# Reviewing a nanobody against a PadR family regulator

This site on a PadR family transcriptional regulator from Eubacteriales mixes acidic and basic side chains with aromatic rings and exposed backbone, mostly along two helices and a short loop. A binder has to cover the nonpolar patches while offering partners to the polar groups it takes out of water.

Target sequence: MANRSNFYKLEMLILSILKKEDCYGYQITKSIKERSKGVISVGDGTMYNILYKMMDEGFVSSYDKIVGRKVRVYYHLEESGRKYLDEL

Starting nanobody: EVQLVESGGGLVQPGGSLRLSCAASGFTYKSGQMGWFRQAPGQEREFVAWIVGSGGYTYYSDSAKGRFTISRDNAKNTVYLQMNSLKPEDTGVYFCAKKYFDRSTRKSKVSWGQGTQVTVSS

Predicted structure:
């Protein structure tokens, strides 16, 4: 289980990434690594746990998007999530 | 498993007040997205109020704004709807709803309570 301090930093980072644009999971993982200059390396399980909690909270939603011949799950920052991020 | 139990409905005169409660159990988190919808006979359920997160983000229908207040007690996993200045057109069955993420299906789902009757009549 992630450290509570690291959890808040990762939560903020994910929300900031989604504030810029809707992303699918790989894009979020890649952006976390890039924005932290490799200091924050998160496994898919940890990232998805945070995403799913934020979806449960109502801060993030998801939808299917057809990209080429594949269906990808995209994540979207909701208005309440934007307000939450502004308070962090 | 998951359960929502509404209470606090009843008969009240126009201009009166009621406070509805919805206790949630069996959900992974004691916070999240919950709210109220209402349904008059022969009509579709309509949105009344919604609360997101630990309680700082609230939304209201036009008809509820200024008269109804949604709030929550996270320790009890309970959401309240304070209804003031009630009107006959507020009559209906009030349903509690909770939206949550189901990890097994990887989909958001909505759970509904059984409803509580609110009647506003002279």
């Amino acid at each position: 289980m992630a450290n509570r301090s690291n959890f808040y930093k990762l939560e903020m980072l994910i929300l900031s990434i989604l504030k810029k644009e809707d992303c699918y999971g790989y894009q979020i993982t890649k952006s976390i690594k890039e924005r932290s200059k490799g200091v924050i390396s998160v496994g898919d399980g940890t990232m998805y746990n945070i995403l799913y909690k934020m979806m449960d909270e109502g801060f993030v939603s998801s939808y299917d998007k057809i990209v080429g011949r594949k269906v990808r799950v995209y994540y979207h920052l909701e208005e309440s999530g934007r307000k939450y991020l502004d308070e962090l | 498993e998951v359960q929502l139990v509404e209470s606090g409905g009843g008969l009240v005169q126009p201009g009166g007040s009621l406070r509805l409660s919805c206790a949630a159990s069996g959900f992974t988190y004691k916070s999240g997205q919950m709210g109220w919808f209402r349904q008059a006979p022969g009509q579709e359920r309509e949105f009344v109020a919604w609360i997101v997160g630990s309680g700082g983000y609230t939304y209201y229908s036009d008809s509820a704004k200024g008269r109804f207040t949604i709030s929550r007690d996270n320790a009890k996993n309970t959401v309240y709807l304070q209804m003031n200045s009630l009107k006959p057109e507020d009559t209906g069955v009030y349903f509690c709803a909770k939206k949550y993420f189901d990890r097994s299906t990887r989909k958001s789902k909505v759970s509904w309570g059984q409803g509580t009757q609110v009647t506003v009549s002279s």

All structures and outcomes here come from computation rather than measurement. Numbering runs sequentially along each chain, not by an antibody scheme.

At the start, the binder's Tyr29, in CDR1, lies against target Lys53 and Asp56, while CDR1 and CDR2 both hydrogen-bond to target Glu57. Binder Tyr57, in CDR2, spans the target helix from Ser80 to Glu87, and binder Phe101, in CDR3, covers target Tyr52 and Met55.

Every mutation is in the binder. Each variant is made from and compared with the reference, the best design so far, and its mutations carry forward only if it becomes the new reference.

## Glycine 53 to valine, tyrosine 57 to lysine

Modeling suggests that these CDR2 mutations loosen binding relative to the starting design. Binder Gly53 makes a backbone hydrogen bond with target Glu57, and binder Tyr57 supplies a broad ring surface. The variant cannot be placed reliably, so crowding by valine and loss of the ring are both only possible causes.

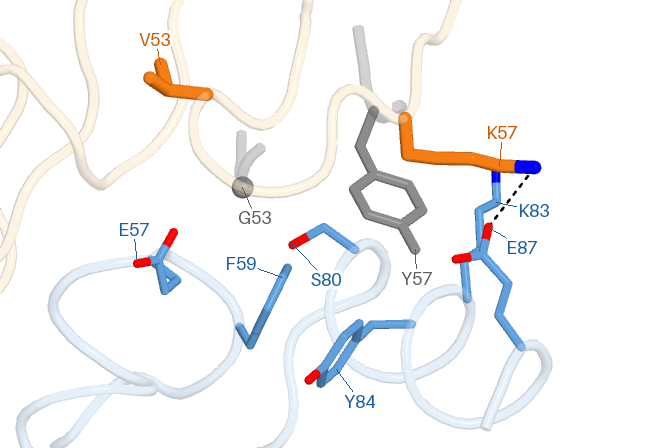
Tyrosine 57 to lysine and glycine 53 to valine near target Glu57, Phe59, Tyr84 and Glu87, with old side chains gray, new ones orange and target residues blue. In every panel, a dashed line is a polar contact in that particular model; the text follows the consensus of the predictions, so the two can differ.

## Tyrosine 29 to aspartate, valine 52 to asparagine

Our model estimates that this pair greatly diminishes binding. No dependable pose emerges. Aspartate may be repelled by target Asp56, and asparagine puts a polar amide where binder Val52, in CDR2, rests on target Gly58, Phe59 and Ser80.

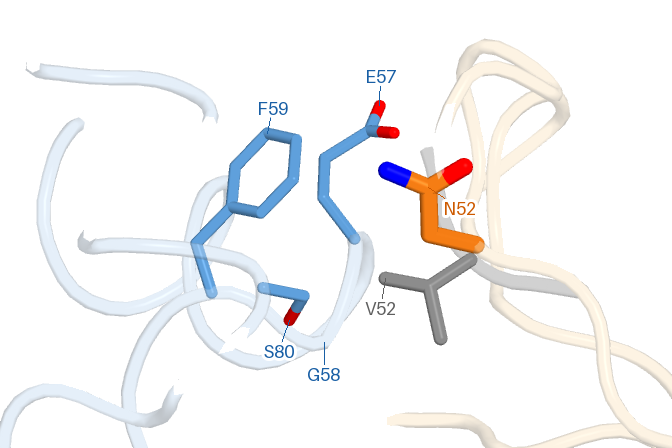
Valine 52 to asparagine, overlaid on the reference pose, beside target Glu57, Gly58, Phe59 and Ser80.

## Lysine 30 to serine, serine 108 to methionine

On this prediction, the two mutations would make binding stronger, and the variant becomes the reference. Binder position 30, in CDR1, has no lasting contact before or after. In CDR3, Ser108 only grazes target Met55, whereas Met108 settles against it. Added nonpolar contact is a plausible cause, though neither mutation is tested alone.

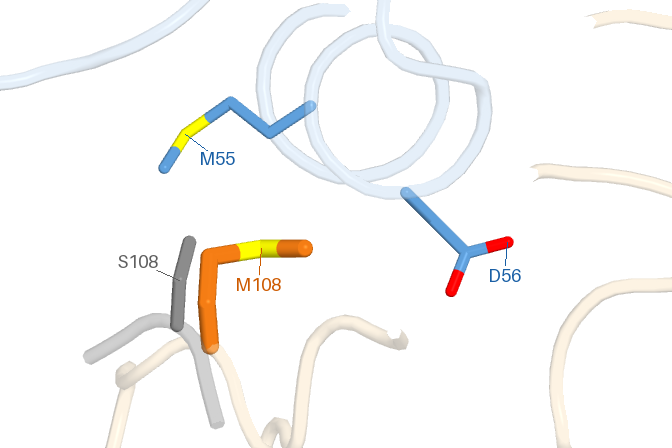
Serine 108 to methionine, with target Met55 and Asp56.

## Tyrosine 29 to phenylalanine, tyrosine 57 to methionine

Replacing both tyrosines leaves the binder's predicted hold much looser than the reference's. Binder Tyr57 combines ring packing with hydrogen bonds to target Glu87 and the Tyr84 backbone, a role methionine is unlikely to fill. Binder position 29 also loses its hydroxyl, and the uncertain pose cannot separate the two effects.

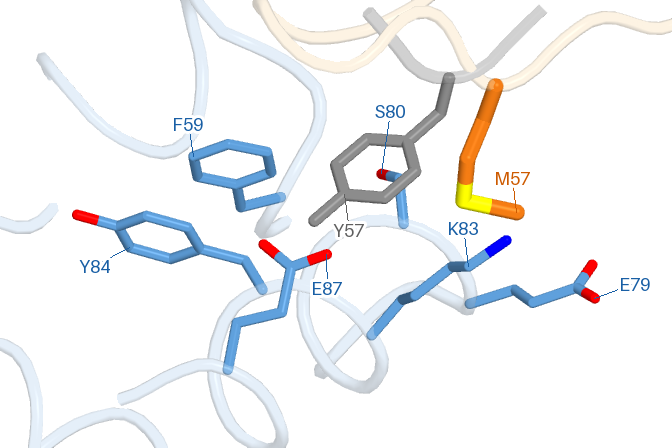
Tyrosine 57 to methionine among target Phe59, Ser80, Lys83, Tyr84 and Glu87.

## Tyrosine 100 to leucine

With leucine at this CDR3 position, the design ends up binding far worse in the model. Either side chain only brushes target Asp56, so direct contacts do not explain the drop. Binder Phe101 loses its packing against target Asp56 while other contacts form, hinting that Tyr100 helps shape the binder's loop.

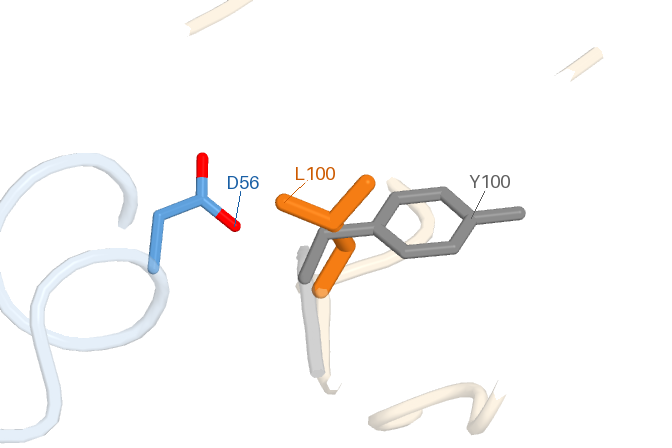
Tyrosine 100 to leucine beside target Asp56.

## Lysine 107 to arginine

Predicted affinity after this CDR3 mutation is essentially unchanged, and the reference stays. The lysine has no stable partner on the target, and arginine only just reaches target Asp64, probably too marginally to matter.

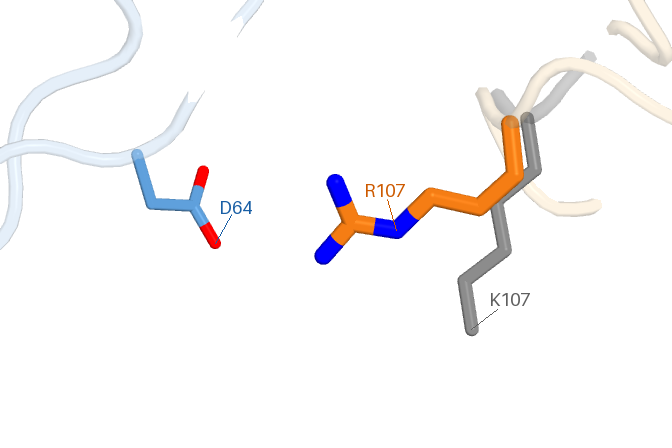
Lysine 107 to arginine near target Asp64.

## Glycine 53 to tryptophan, phenylalanine 101 to valine

Modeling suggests that these mutations sharply loosen binding. The variant has no trustworthy pose. Tryptophan may block the close backbone approach to target Glu57, while valine is probably too small to replace a ring lying across target Tyr52, Met55 and Asp56.

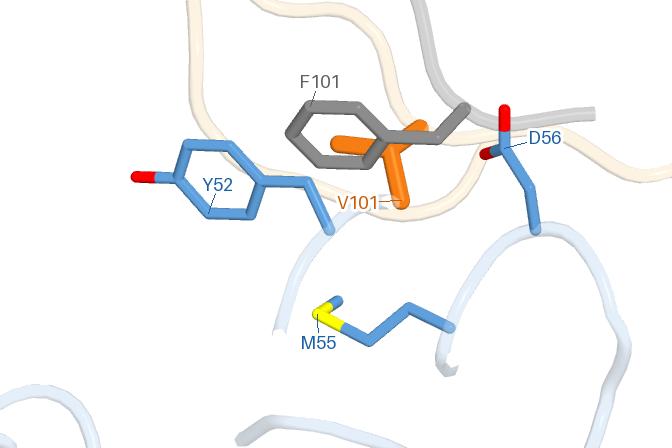
Phenylalanine 101 to valine, with target Tyr52, Met55 and Asp56.

## Glycine 55 to arginine

Our model estimates that arginine at this CDR2 position boosts binding, making this variant the reference. Where glycine had no consistent contact, binder Arg55 lies against target Tyr84 and forms a salt bridge with target Glu87. A long side chain with a positive tip suits a ring beside a carboxylate, and apparently outweighs the lost hydrogen bond from binder Ser31 to target Glu57.

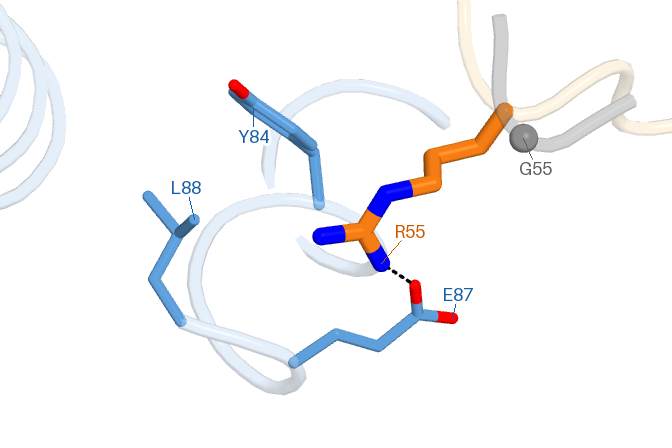
Glycine 55 to arginine beside target Tyr84, Glu87 and Leu88.

## Lysine 107 to arginine, with Arg55 present

On this prediction, arginine 107 would make binding about the same as the new reference's, and it is not kept. The swap again preserves the charge and adds only a glancing contact with target Asp64.

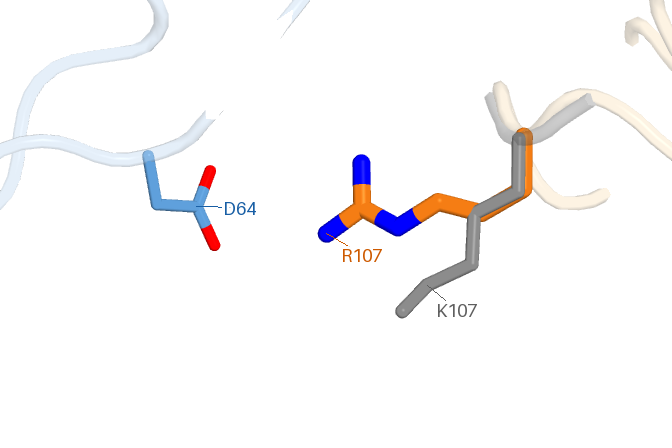
Lysine 107 to arginine, with target Asp64.

## Arginine 55 to asparagine, phenylalanine 101 to leucine

This pair leaves the modeled hold on the target looser. Binder Asn55 hydrogen-bonds to target Glu87 but gives up the salt bridge and the contact with target Tyr84. Binder Leu101 keeps its backbone hydrogen bond to target Asp56, yet packs only against target Tyr52. Binder Arg103 trades its bond to target Asn49 for a salt bridge with Asp56, which seems insufficient compensation.

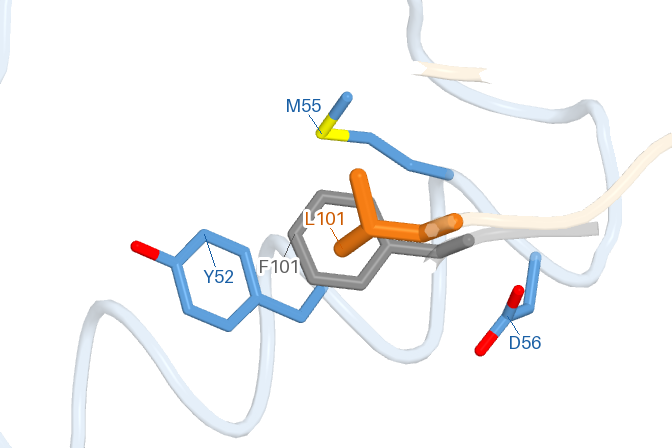
Phenylalanine 101 to leucine near target Tyr52, Met55 and Asp56.

## Serine 54 to arginine, tyrosine 57 to arginine

As for these two CDR2 arginines, the design is predicted to end up binding far worse. Salt bridges do form, from binder Arg54 to target Glu11 and Glu57, and from binder Arg57 to target Glu87. However, the arginines sit near target Lys53 and Lys83, respectively, and most of the tyrosine's packing disappears. Repulsion and lost surface may outweigh the new ion pairs.

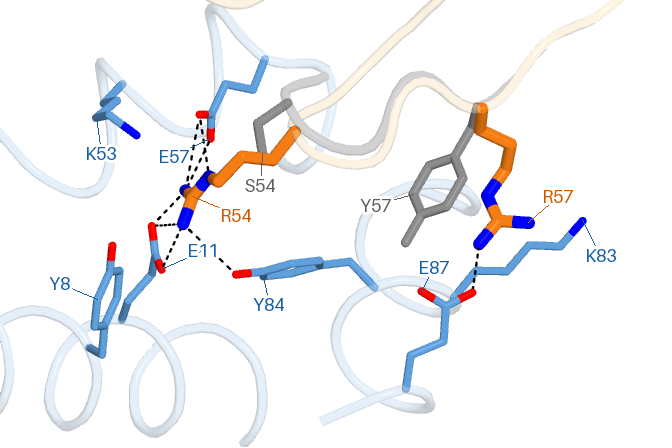
Tyrosine 57 to arginine and serine 54 to arginine among target Glu11, Lys53, Glu57, Lys83, Tyr84 and Glu87.

## Tyrosine 29 to arginine, arginine 55 to asparagine

Computed affinity after these mutations is reduced. Binder Arg29 still lies along target Lys53 and Asp56 and adds a salt bridge to the latter, but binder Asn55 hardly reaches target Tyr84 and Glu87. That loss could explain the result, although the effect of Arg29 alone is unknown.

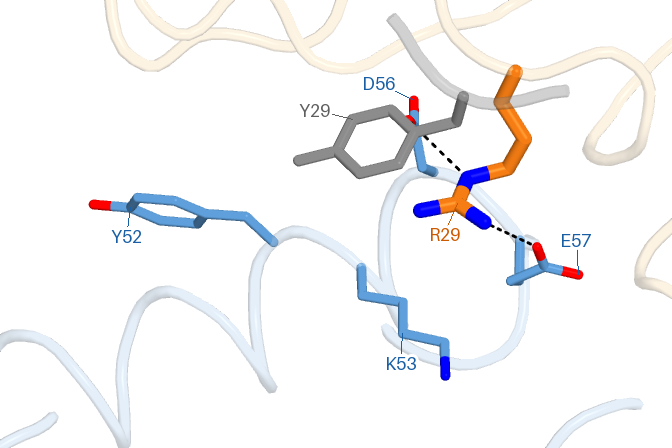
Tyrosine 29 to arginine, with target Tyr52, Lys53, Asp56 and Glu57.

## Arginine 55 to glycine, valine 110 to threonine

The modeled complex suggests that this combination loosens binding considerably. Returning to glycine removes the contacts with target Tyr84 and Glu87, undoing an earlier gain. Binder position 110, in CDR3, makes no sustained contact as either residue, so any further cost there is probably indirect.

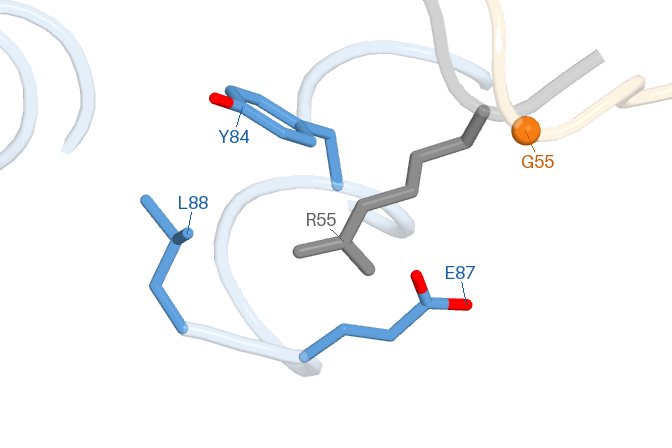
Arginine 55 to glycine near target Tyr84, Glu87 and Leu88.

## Arginine 55 to phenylalanine

Our model estimates that phenylalanine here diminishes binding. Its ring still meets target Tyr84 but cannot form the salt bridge with target Glu87. This single mutation suggests that the arginine's charge contributes beyond its packing.

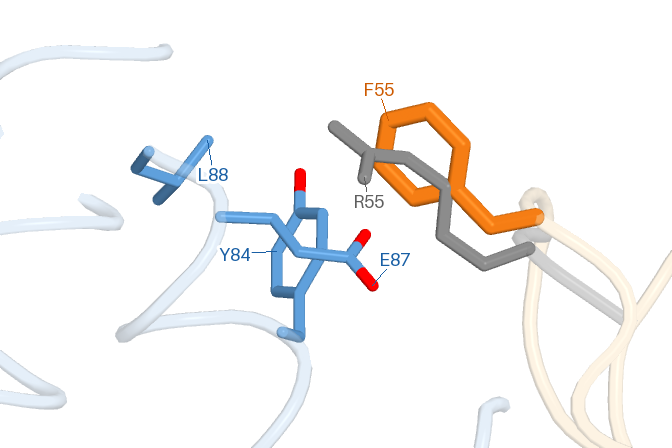
Arginine 55 to phenylalanine, with target Tyr84, Glu87 and Leu88.

## Tyrosine 29 to leucine, tyrosine 59 to histidine

On this prediction, the two replacements would make binding weaker. Binder Leu29 loses the ring's contacts with target Lys53 and Asp56. Binder position 59, in CDR2, only skims the target around Glu79 and Ser80 either way, so the CDR1 loss is the likelier, though unproven, cause.

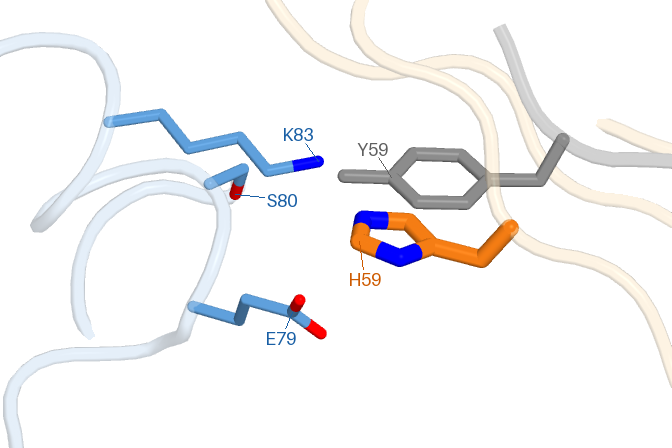
Tyrosine 59 to histidine beside target Glu79, Ser80 and Lys83.

## Glutamine 33 to phenylalanine, arginine 103 to proline

These mutations leave the expected hold far looser. In CDR1, Phe33 reaches target Gly58 and Glu78 but cannot replace glutamine's hydrogen bonds to the backbone of target Met55 and Asp56. In CDR3, Pro103 loses the bond to target Asn49. Binder Gly53 also loses its bond to target Glu57 as new contacts form elsewhere, suggesting a less favorable seating.

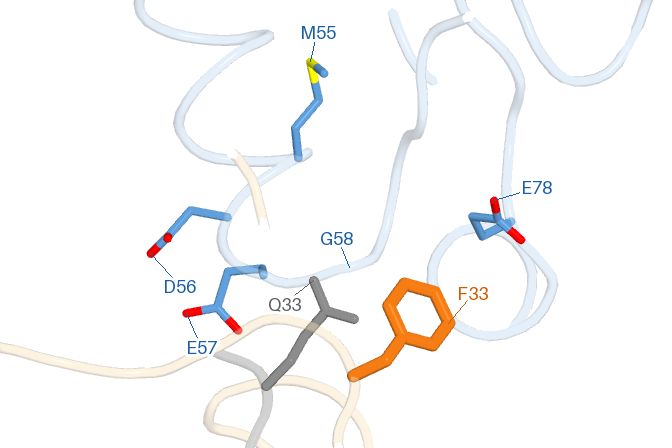
Glutamine 33 to phenylalanine among target Met55, Asp56, Glu57, Gly58 and Glu78.

## Phenylalanine 101 to aspartate

With aspartate here, the design ends up binding far worse in the prediction. No reliable pose is found. The mutation probably both uncovers target Tyr52 and Met55 and brings a negative charge toward target Asp56.

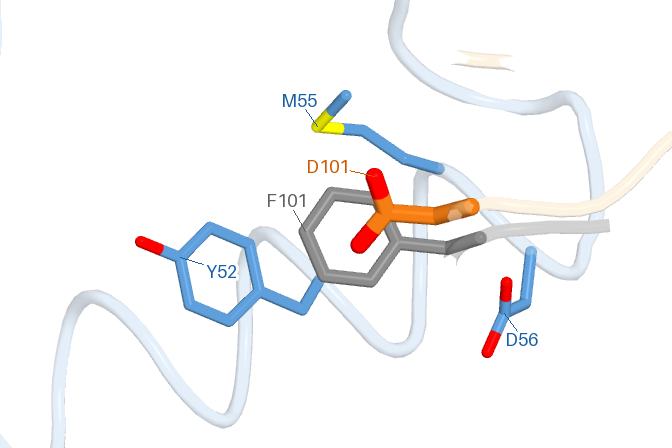
Phenylalanine 101 to aspartate beside target Tyr52, Met55 and Asp56.

## Glutamine 33 to glutamate, serine 54 to lysine

Predicted affinity after this pair is greatly reduced, and the binder's placement is uncertain. Glutamate lacks the amide hydrogens that binder Gln33 can donate to the target backbone, and it would sit near acidic target Glu57. Lysine may also fit poorly where the small binder Ser54 hydrogen-bonds to that same residue.

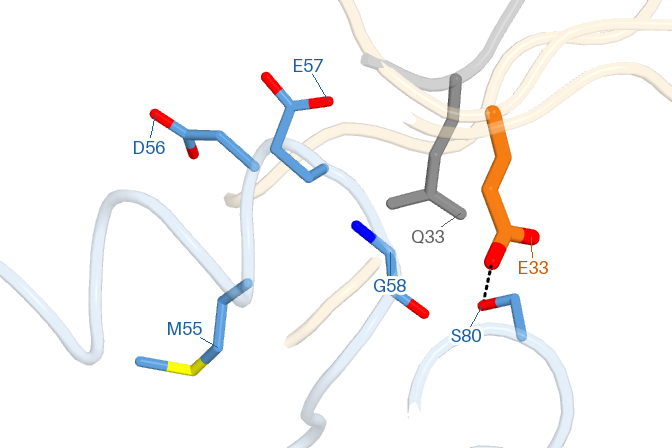
Glutamine 33 to glutamate near target Met55, Asp56, Glu57 and Gly58.

## Serine 31 to leucine, lysine 107 to arginine

The modeled complex suggests that these mutations tighten binding, and both are kept. In CDR1, Leu31 gives up serine's faint contact with target Glu57, while binder Arg107 again just grazes target Asp64. Since the arginine alone is neutral, the gain probably comes from the leucine or the combination. The contacts do not explain it.

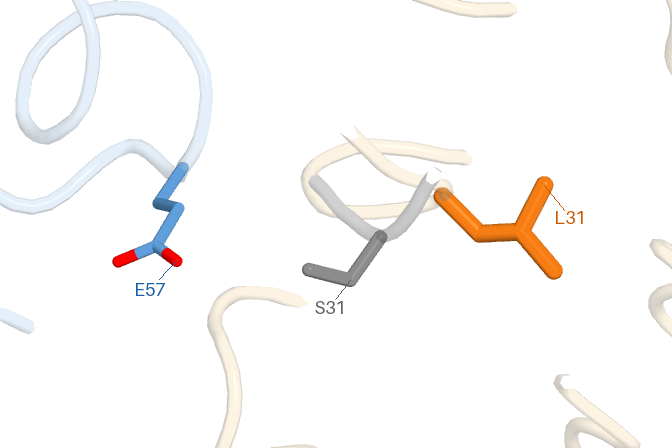
Serine 31 to leucine beside target Glu57.

## The resulting design

The best design overall carries lysine 30 to serine, serine 31 to leucine, glycine 55 to arginine, lysine 107 to arginine and serine 108 to methionine. It is predicted to bind far better than the starting nanobody, with a confidently modeled interface.

Final sequence: EVQLVESGGGLVQPGGSLRLSCAASGFTYSLGQMGWFRQAPGQEREFVAWIVGSRGYTYYSDSAKGRFTISRDNAKNTVYLQMNSLKPEDTGVYFCAKKYFDRSTRRMKVSWGQGTQVTVSS

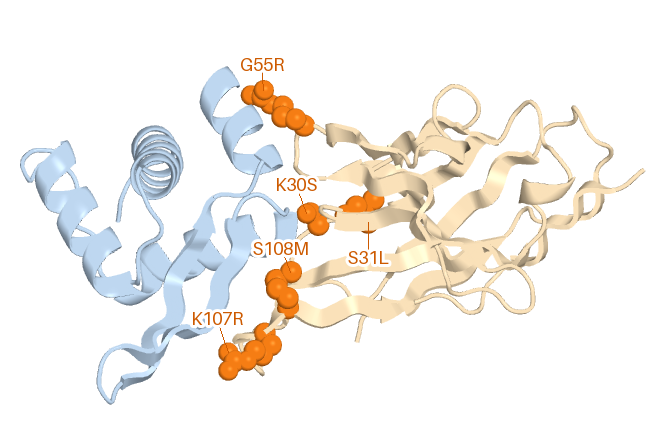
The whole final complex, with the target pale blue, the binder pale orange and side chains that differ from the start as orange spheres.

## What this target wants from a binder

The predictions favor an aromatic anchor in each binder loop: Tyr29 against target Tyr52, Lys53 and Asp56; Tyr57 against target Phe59 and the helix from Ser80 to Glu87; and Phe101 over target Tyr52, Met55 and Asp56. Every variant replacing one fares worse, though most carry a second mutation.

Around the target segment from Met55 to Gly58, they favor a close fit and backbone hydrogen bonds, supplied by the binder's amide at 33, compact nonpolar side chain at 52 and glycine at 53. At the edges, they favor binder Arg55 for target Tyr84 and Glu87, and probably binder Met108 for target Met55. Binder Arg103 adds a hydrogen bond to target Asn49, and binder Tyr100 is preferred to leucine despite its minimal contact.

The predictions disfavor acidic side chains near target Asp56 and Glu57 and, on the evidence of paired mutations, bulk at binder position 53 and long basic side chains at binder positions 54 and 57. The one new salt bridge that accompanies a predicted gain is added at the rim, with the aromatic anchors intact.